Changing a minibinder against a tail terminator

The target is the tail terminator from Alkalilimnicola ehrlichii.

Target sequence: MHARAKIREAVAERLLLVQRVAGNVYETRLHALEGRELPGLTVATGNERSEQYTDDRDMRRELQVQVAVHVRGAHDFDREADSIAAEVESVLMTEPTLGGRLANFYLSETQPDYSGEGERRVGRLAMTFMATYYTYEDAPESIIPTEHEAD

Starting binder sequence: MSYSELSLEELAEAIREKYRELFEEREEIPPSGEDYEEQMEAWEKKQAEVVQQALEMLEERREGQ

This is the structural model for those sequences.
């Protein structure tokens, strides 16, 4: 399994702590969330930039991790989506190394998408996190553990 | 019982089932009932217990990985 898939899974696991979605966390989803899947979160990986690192690391990788908040199109859907997004940020930023996997991890962009068709729309709030991790050039499945303080 | 061997998807489904049971119980509490506030307080205590159970399930899985 590629290291970025391990990161995606670790993020999804952390997001199970988001109370407001009650376990509705899904990785890379082909179909829209509906019914009892709402409110829910989807986790996908986006663009990744890779470069050879000059301090004896083989590859430095900067990965987009996309967490989307999905809510029912109710009257106060924007408040609900913002409340869930705040919990996502809190849960993920409590341990931004993600168990020593990441050298850097932060929310880069939040983009609401409340447009849709019909009277019962599903609101979507896309959160893009930037994640930095390292692998050896010939071992893309193995994350080089991040040095962090002894706590 | 033991969550240490579950896949992430299996763990997520187990968590969803606990919440489903919790919210089904909430739907049985009529808003116009005489004991509404007391019933909601008891339900909120159950909600806190379900949250704690989910945390324990997730921690147990992590220890087994």
């Amino acid at each position: 399994m590629h290291a970025r898939a391990k990161i995606r899974e670790a993020v999804a696991e952390r997001l199970l702590l988001v109370q407001r979605v009650a376990g509705n966390v899904y990785e890379t989803r082909l179909h829209a969330l509906e019914g009892r899947e709402l409110p829910g979160l989807t986790v996908a990986t986006g663009n990744e930039r890779s470069e050879q690192y000059t301090d004896d690391r083989d590859m430095r990788r900067e990965l987009q991790v996309q967490v989307a908040v999905h809510v029912r199109g109710a009257h106060d859907f924007d408040r609900e989506a913002d409340s869930i997004a705040a919990e996502v940020e809190s849960v993920l930023m409590t341990e931004p190394t993600l168990g020593g996997r990441l050298a850097n991890f932060y929310l880069s962009e939040t983009q609401p998408d409340y447009s849709g068709e019909g009277e019962r729309r599903v609101g979507r709030l896309a959160m893009t996190f930037m994640a930095t991790y390292y692998t050896y050039e010939d071992a893309p499945e193995s994350i080089i553990p991040t040095e962090h303080e002894a706590d | 019982m033991s969550y240490s061997e579950l896949s992430l998807e299996e763990l997520a489904e187990a968590i969803r089932e606990k919440y489903r049971e919790l919210f089904e119980e909430r739907e049985e509490i009529p808003p116009s009932g005489e004991d509404y506030e007391e019933q909601m307080e008891a339900w909120e205590k159950k909600q806190a217990e379900v949250v704690q159970q989910a945390l324990e399930m997730l921690e147990e899985r992590r220890e087994g990985q």

Nothing here was measured in a lab: every structure and every effect is a computed prediction.

What does I15V + R16I do to the starting binder?

Result: The variant ranks far worse and has no reliable pose. In the starting design, on the binder's first helix, I15 rests against target L16, while R16 hydrogen-bonds to the backbone of target G23 and lies against target N24 and Y26. An isoleucine side chain cannot make that bond, a plausible cost, though the two changes cannot be separated.

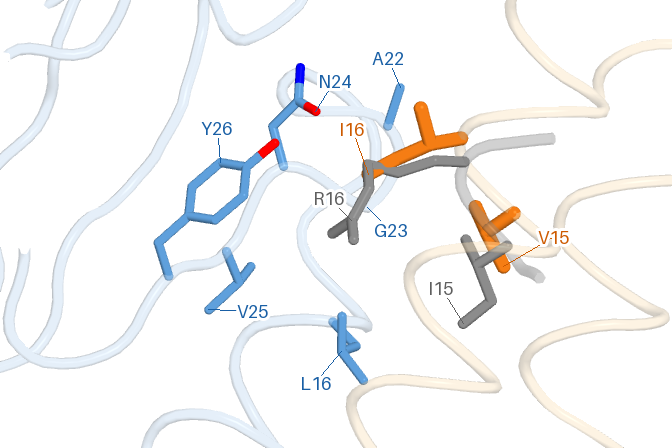
I15V + R16I laid onto the starting pose near target L16, G23 and Y26, with old side chains gray, new ones orange and target residues blue. Here and below, any dashes link polar atoms that lie close in one sampled model; the text follows the consensus of the predictions, so the two can differ.

How does R16W + L55F fare?

Result: It is predicted to impair binding greatly, and the model cannot place the binder with confidence. Tryptophan replaces the flexible arginine at the target's G23 loop, and phenylalanine replaces a second-helix leucine that touched target L17. Either ring may be too bulky for its site.

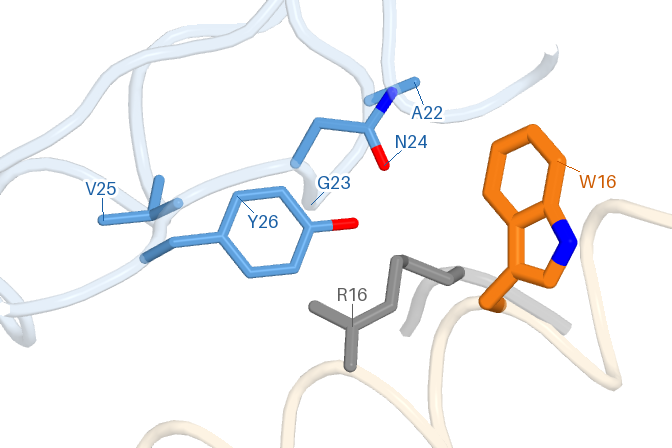
R16W laid onto the starting pose beside target G23, N24 and Y26.

What happens with I15V + R62E?

Result: The modelled interaction gets weaker. Binder R62, on the second helix, formed a salt bridge with target E13, despite sitting near the positive target R14. Glutamate puts a negative charge beside E13 instead. The shorter V15 only grazes target L16 and G23, and binder L8 loses touch with target A12. Charge repulsion is a likely contributor, but it is not tested alone.

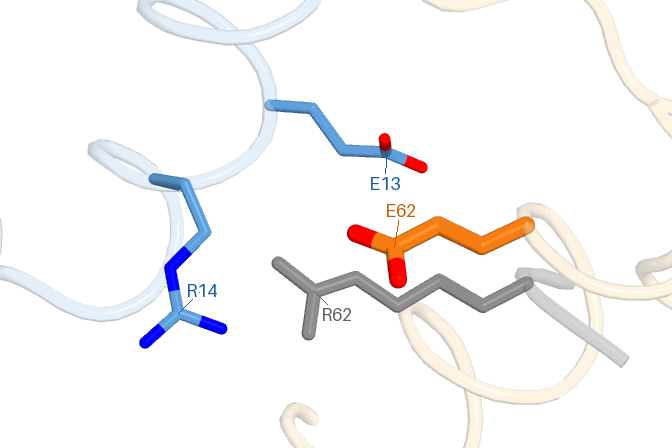
R62E beside target E13 and R14.

What is the effect of L11F + Y19R?

Result: This pair is expected to hurt, and no dependable pose emerges. On the binder's first helix, L11 lay against target L16 and Y19 against target A22. One change enlarges a nonpolar side chain, and the other puts a charge where a ring met a small nonpolar residue.

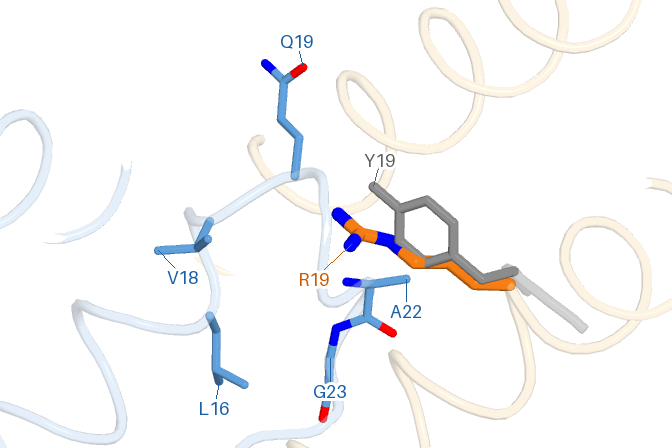
Y19R near target L16, Q19 and A22.

How does Y19A + R20Y compare with the starting design?

Result: It ranks far worse, again with an uncertain pose. Tyrosine at binder position 20 removes a positive charge that sat near target R36, which might seem useful, but alanine at 19 strips away the ring that covered target A22. Both variants that replace Y19 lose ground, which suggests the ring matters, though each carries a second change.

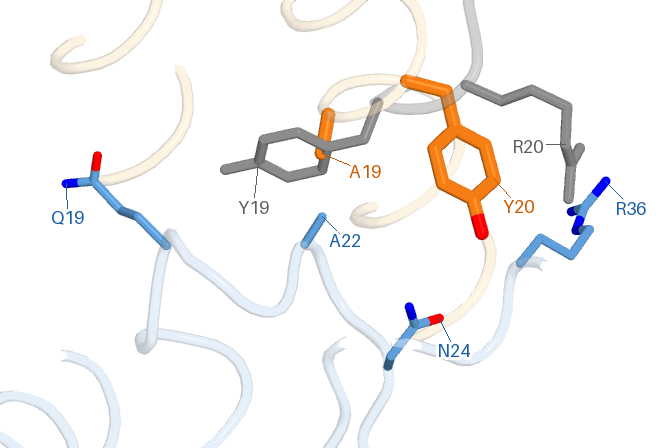
Y19A + R20Y near target Q19, A22, N24 and R36.

What does L58I do?

Result: It is predicted to improve binding greatly, and the variant becomes the current lead. This second-helix residue touches target E13, L16 and L17 both before and after, so the contacts do not explain the gain. Isoleucine is the same size as leucine but branches closer to the backbone, and that shape may fit the target helix better.

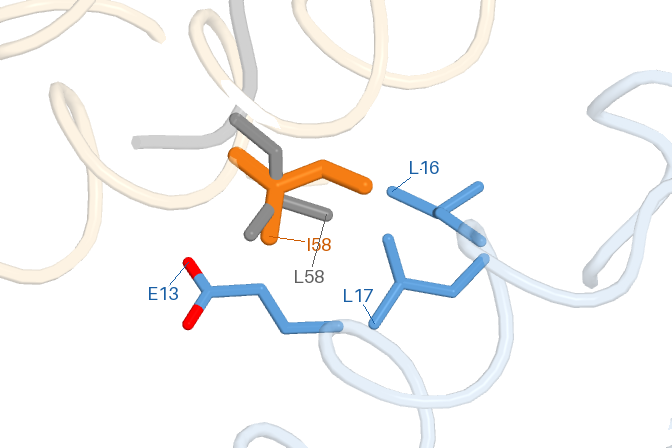
L58I against target E13, L16 and L17.

Starting from the current lead, what comes of F23Y?

Result: The ranking is about the same, so the change is not kept. Binder F23, on the first helix, only brushed target A22, and tyrosine has no lasting target contact. The added hydroxyl apparently finds no partner across the interface.

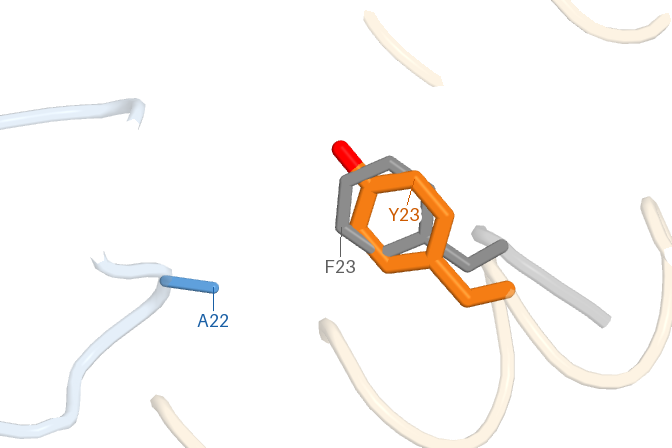
F23Y near target A22.

How does L8F fare?

Result: The variant ranks worse. Binder L8, early in the first helix, touches target E9 and E13. Phenylalanine keeps those contacts and also reaches target A12, L16, V25 and E27. Elsewhere, binder L11 meets target E13, and binder R62 comes near the similarly charged target R101. The contacts give no clear reason for the drop, but touching more residues evidently need not mean a better fit.

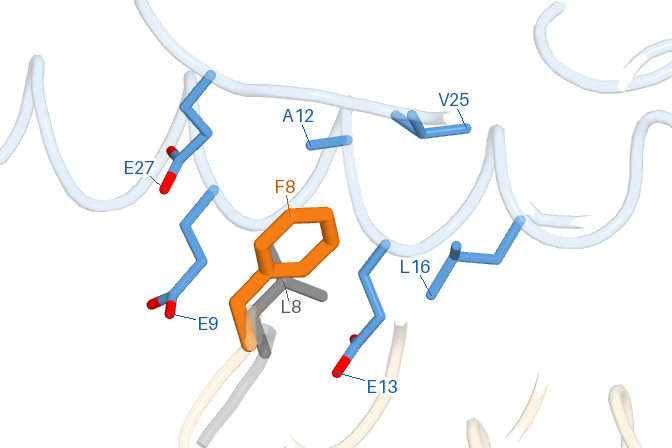
L8F among target E9, A12, E13, L16, V25 and E27.

What happens with I15V + A54I?

Result: The modelled interaction gets stronger, and both changes join L58I in the current lead. Binder A54, on the second helix, had no steady contact, whereas the larger isoleucine reaches the nonpolar target L17. V15 still rests on target L16.

Other contacts shift too. Binder Y19 gains a hydrogen bond to the backbone of target L16 and a contact with target G23, and binder L11 meets target E13. Binder R20 no longer sits near target R36, while binder R16 and I58 lose target Y26 and L16, respectively. Better coverage of L17 is a reasonable explanation, but neither change is isolated.

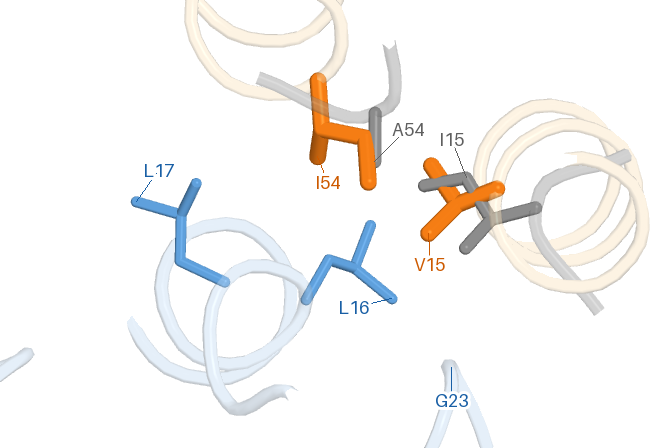
I15V + A54I near target L16, L17 and G23.

What is the effect of R61F on this new lead?

Result: It is expected to hurt badly. Binder R61, on the second helix, forms salt bridges with target E9 and E13. Phenylalanine still touches E13 but has no charge to pair with either. Binder R62 trades its bridge with target E95 for one with E13, and binder L11 loses its E13 contact. This acidic patch appears to need a positive partner at 61.

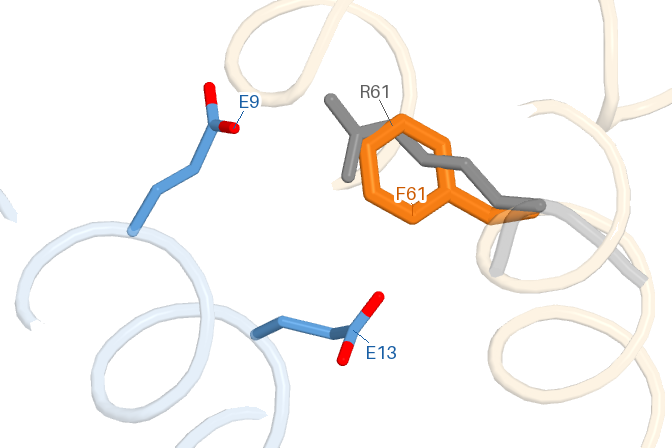
R61F beside target E9 and E13.

How does R16Q compare with the current lead?

Result: It is predicted to impair binding. Like arginine, glutamine touches target G23 and hydrogen-bonds to its backbone, and it adds a hydrogen bond to target N24. Binder L11 loses its contact with target E13, but the local contacts do not account for the decline. Since the variants with isoleucine and tryptophan here also rank worse, arginine's length or charge may matter beyond the bond itself.

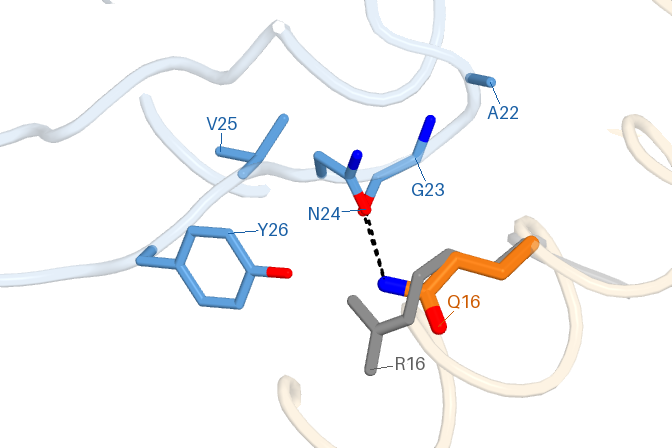
R16Q beside target G23, N24 and Y26.

What does Q47R + V51I do?

Result: The modelled interaction is essentially unchanged, and the lead stays. Both positions are on the binder's second helix, facing target Q19. Arginine keeps the contact and hydrogen bond that Q47 made with it. V51 rested against Q19, whereas isoleucine only skims it and target L17. The pair seems to preserve what was there without adding much.

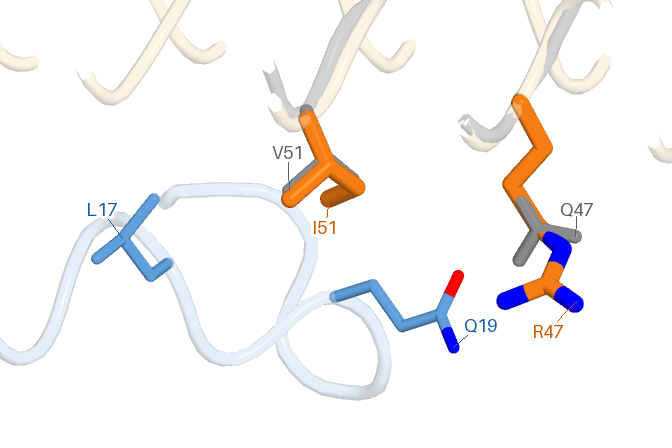
Q47R + V51I near target L17 and Q19.

What happens when L8F is made in the lead that now carries I15V and A54I?

Result: This time it ranks about level and is not adopted. Binder L8 already touches target E9, E13 and E27, and the ring adds target A12, L16 and V25. Binder L11 loses target E13, and binder R62 is no longer near target R14. The effect of L8F seems to depend on the surrounding design, but its wider reach brings no gain in either setting.

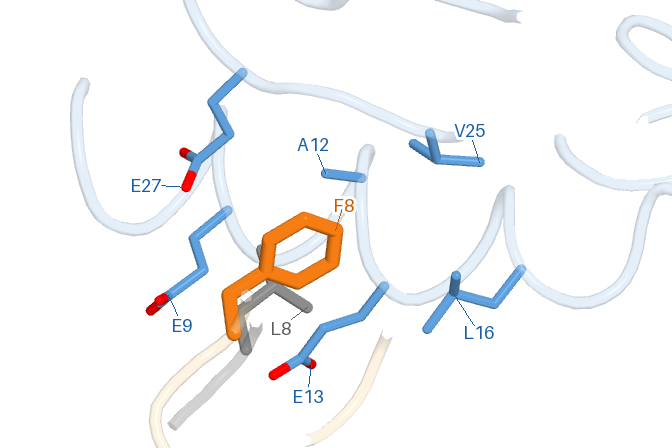
L8F among target E9, A12, E13, L16, V25 and E27.

What comes of E24A?

Result: No real effect on binding is predicted. Neither glutamate nor alanine at this first-helix position of the binder holds a contact with the target, so removing the charge probably matters little. The lead keeps E24.

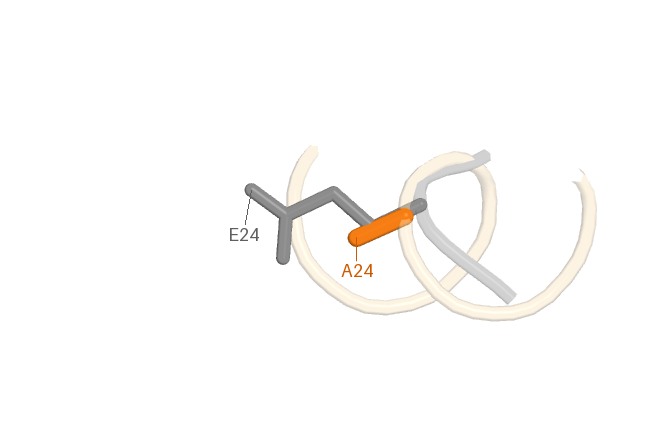
E24A, with no target residue close enough to draw.

And E27A, further along the binder's first helix?

Result: The ranking holds steady, and the change is left out. This position also has no lasting target contact before or after, so alanine has no interaction to break.

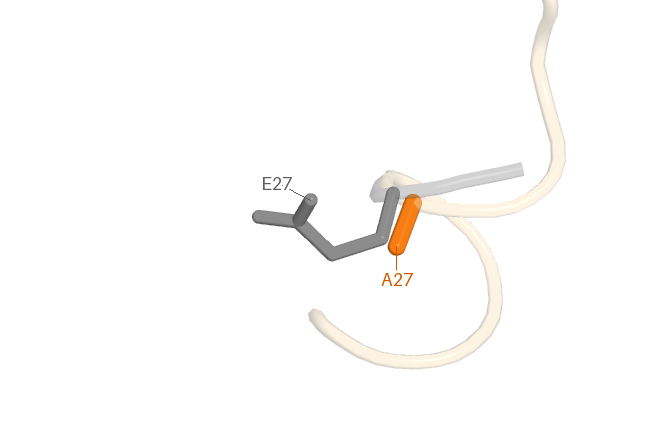
E27A, with no target residue within drawing range.

How does F23L fare?

Result: The modelled interaction weakens. In the current lead, binder F23 rests against target A22, which the smaller leucine hardly reaches. Tyrosine was tolerated here in the earlier lead, so an aromatic ring may suit this edge of the interface, although tyrosine itself made no steady contact.

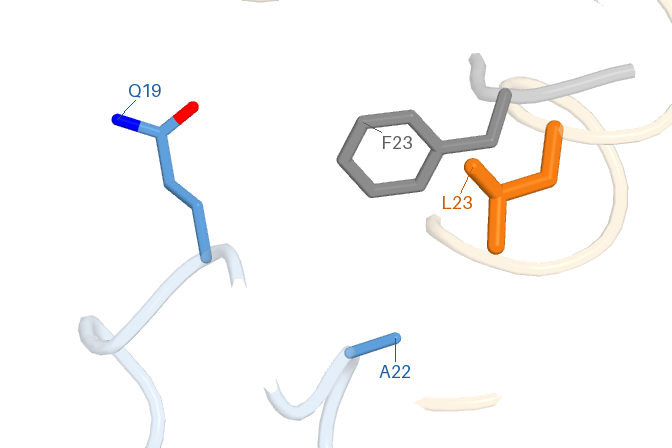
F23L near target Q19 and A22.

What is the effect of E5K + R61F?

Result: The variant ranks far worse. Binder position 5, in a loop, has no steady target contact as glutamate or lysine. F61 again gives up the salt bridges to target E9 and E13, binder R62 again switches from target E95 to E13, and binder L11 loses E13. Because R61F alone causes a large drop, it probably explains this one, and the added lysine does not compensate.

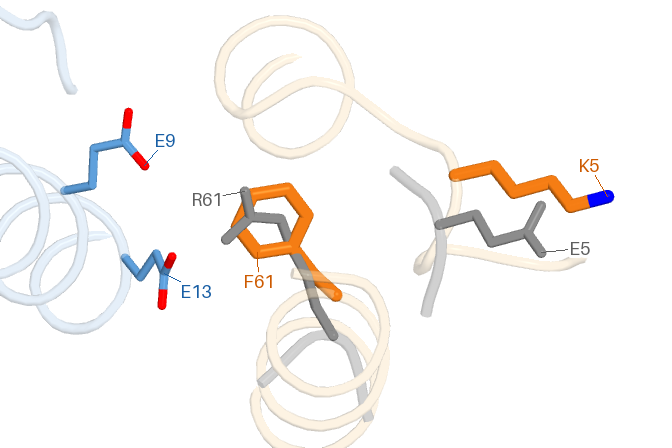
E5K + R61F, with target E9 and E13.

What does L11F do by itself?

Result: It is expected to make little difference and is not kept. Binder L11 touches target E13 and L16, while phenylalanine retains only L16, and binder R61 loses its bridge to target E9 but keeps the one to E13. This tolerance points toward Y19R as the cause of the earlier L11F + Y19R decline, though that pair was made in a different design.

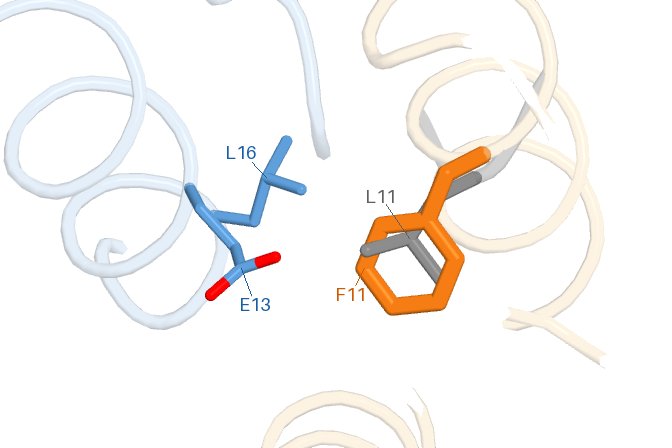
L11F beside target E13 and L16.

How does D35S compare with the current lead?

Result: The two rank about equally, so the lead is unchanged. The position lies in a binder loop, where neither aspartate nor serine makes a sustained contact with the target.

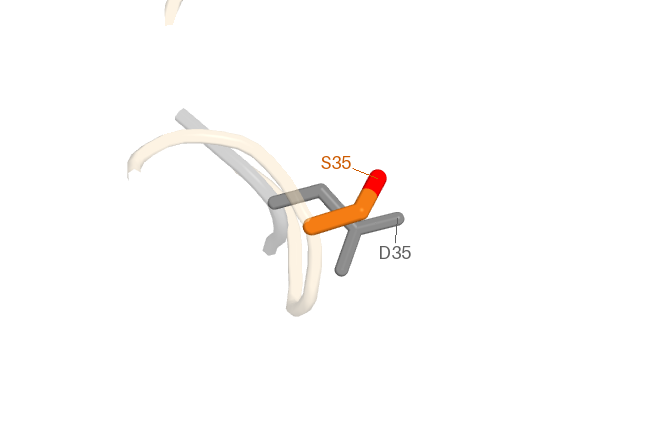
D35S, with no target residue near enough to show.

Which design ranks best overall?

The binder carrying I15V + A54I + L58I does. It ranks far better than the start, and its interface is predicted with confidence.

Final binder sequence: MSYSELSLEELAEAVREKYRELFEEREEIPPSGEDYEEQMEAWEKKQAEVVQQILEMIEERREGQ

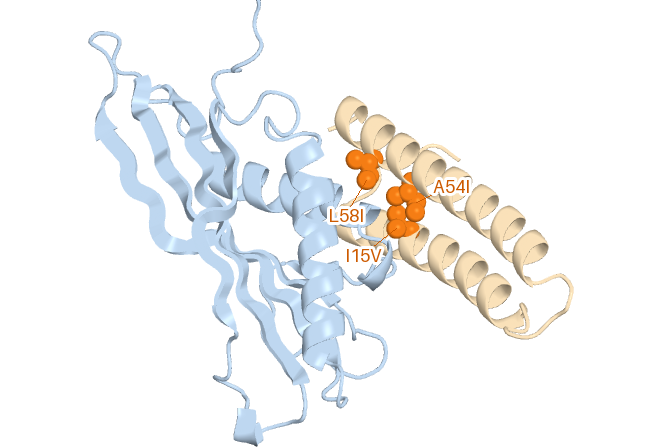
The final complex, with the target pale blue, the binder pale orange and the side chains that differ from the start as orange spheres.

What does this target want from a binder?

The predictions favor aliphatic side chains over target L16 and L17: binder L11 and V15 on the first, and I54, L55 and I58 on the second. Isoleucine at 58 has the clearest support, while V15 and I54 are supported only as a pair. Beside this patch, they favor arginine at 61 to pair with target E9 and E13, with binder R62 bridging to target E95.

Along the target stretch from Q19 to G23, they favor arginine at binder position 16 and tyrosine at 19, both hydrogen-bonding to the target backbone, and an aromatic ring at 23. Binder Q47 and V51 meet target Q19 and tolerate the paired change tried there.

The predictions argue against replacing R61 with an uncharged ring, replacing R16 even with another hydrogen-bond donor, or shrinking F23 to leucine. From paired changes only, they also caution against losing Y19 or making position 62 acidic. Phenylalanine at binder position 8 or 11 brings no predicted gain, and neither does removing the charge at 24, 27 or 35, away from the interface.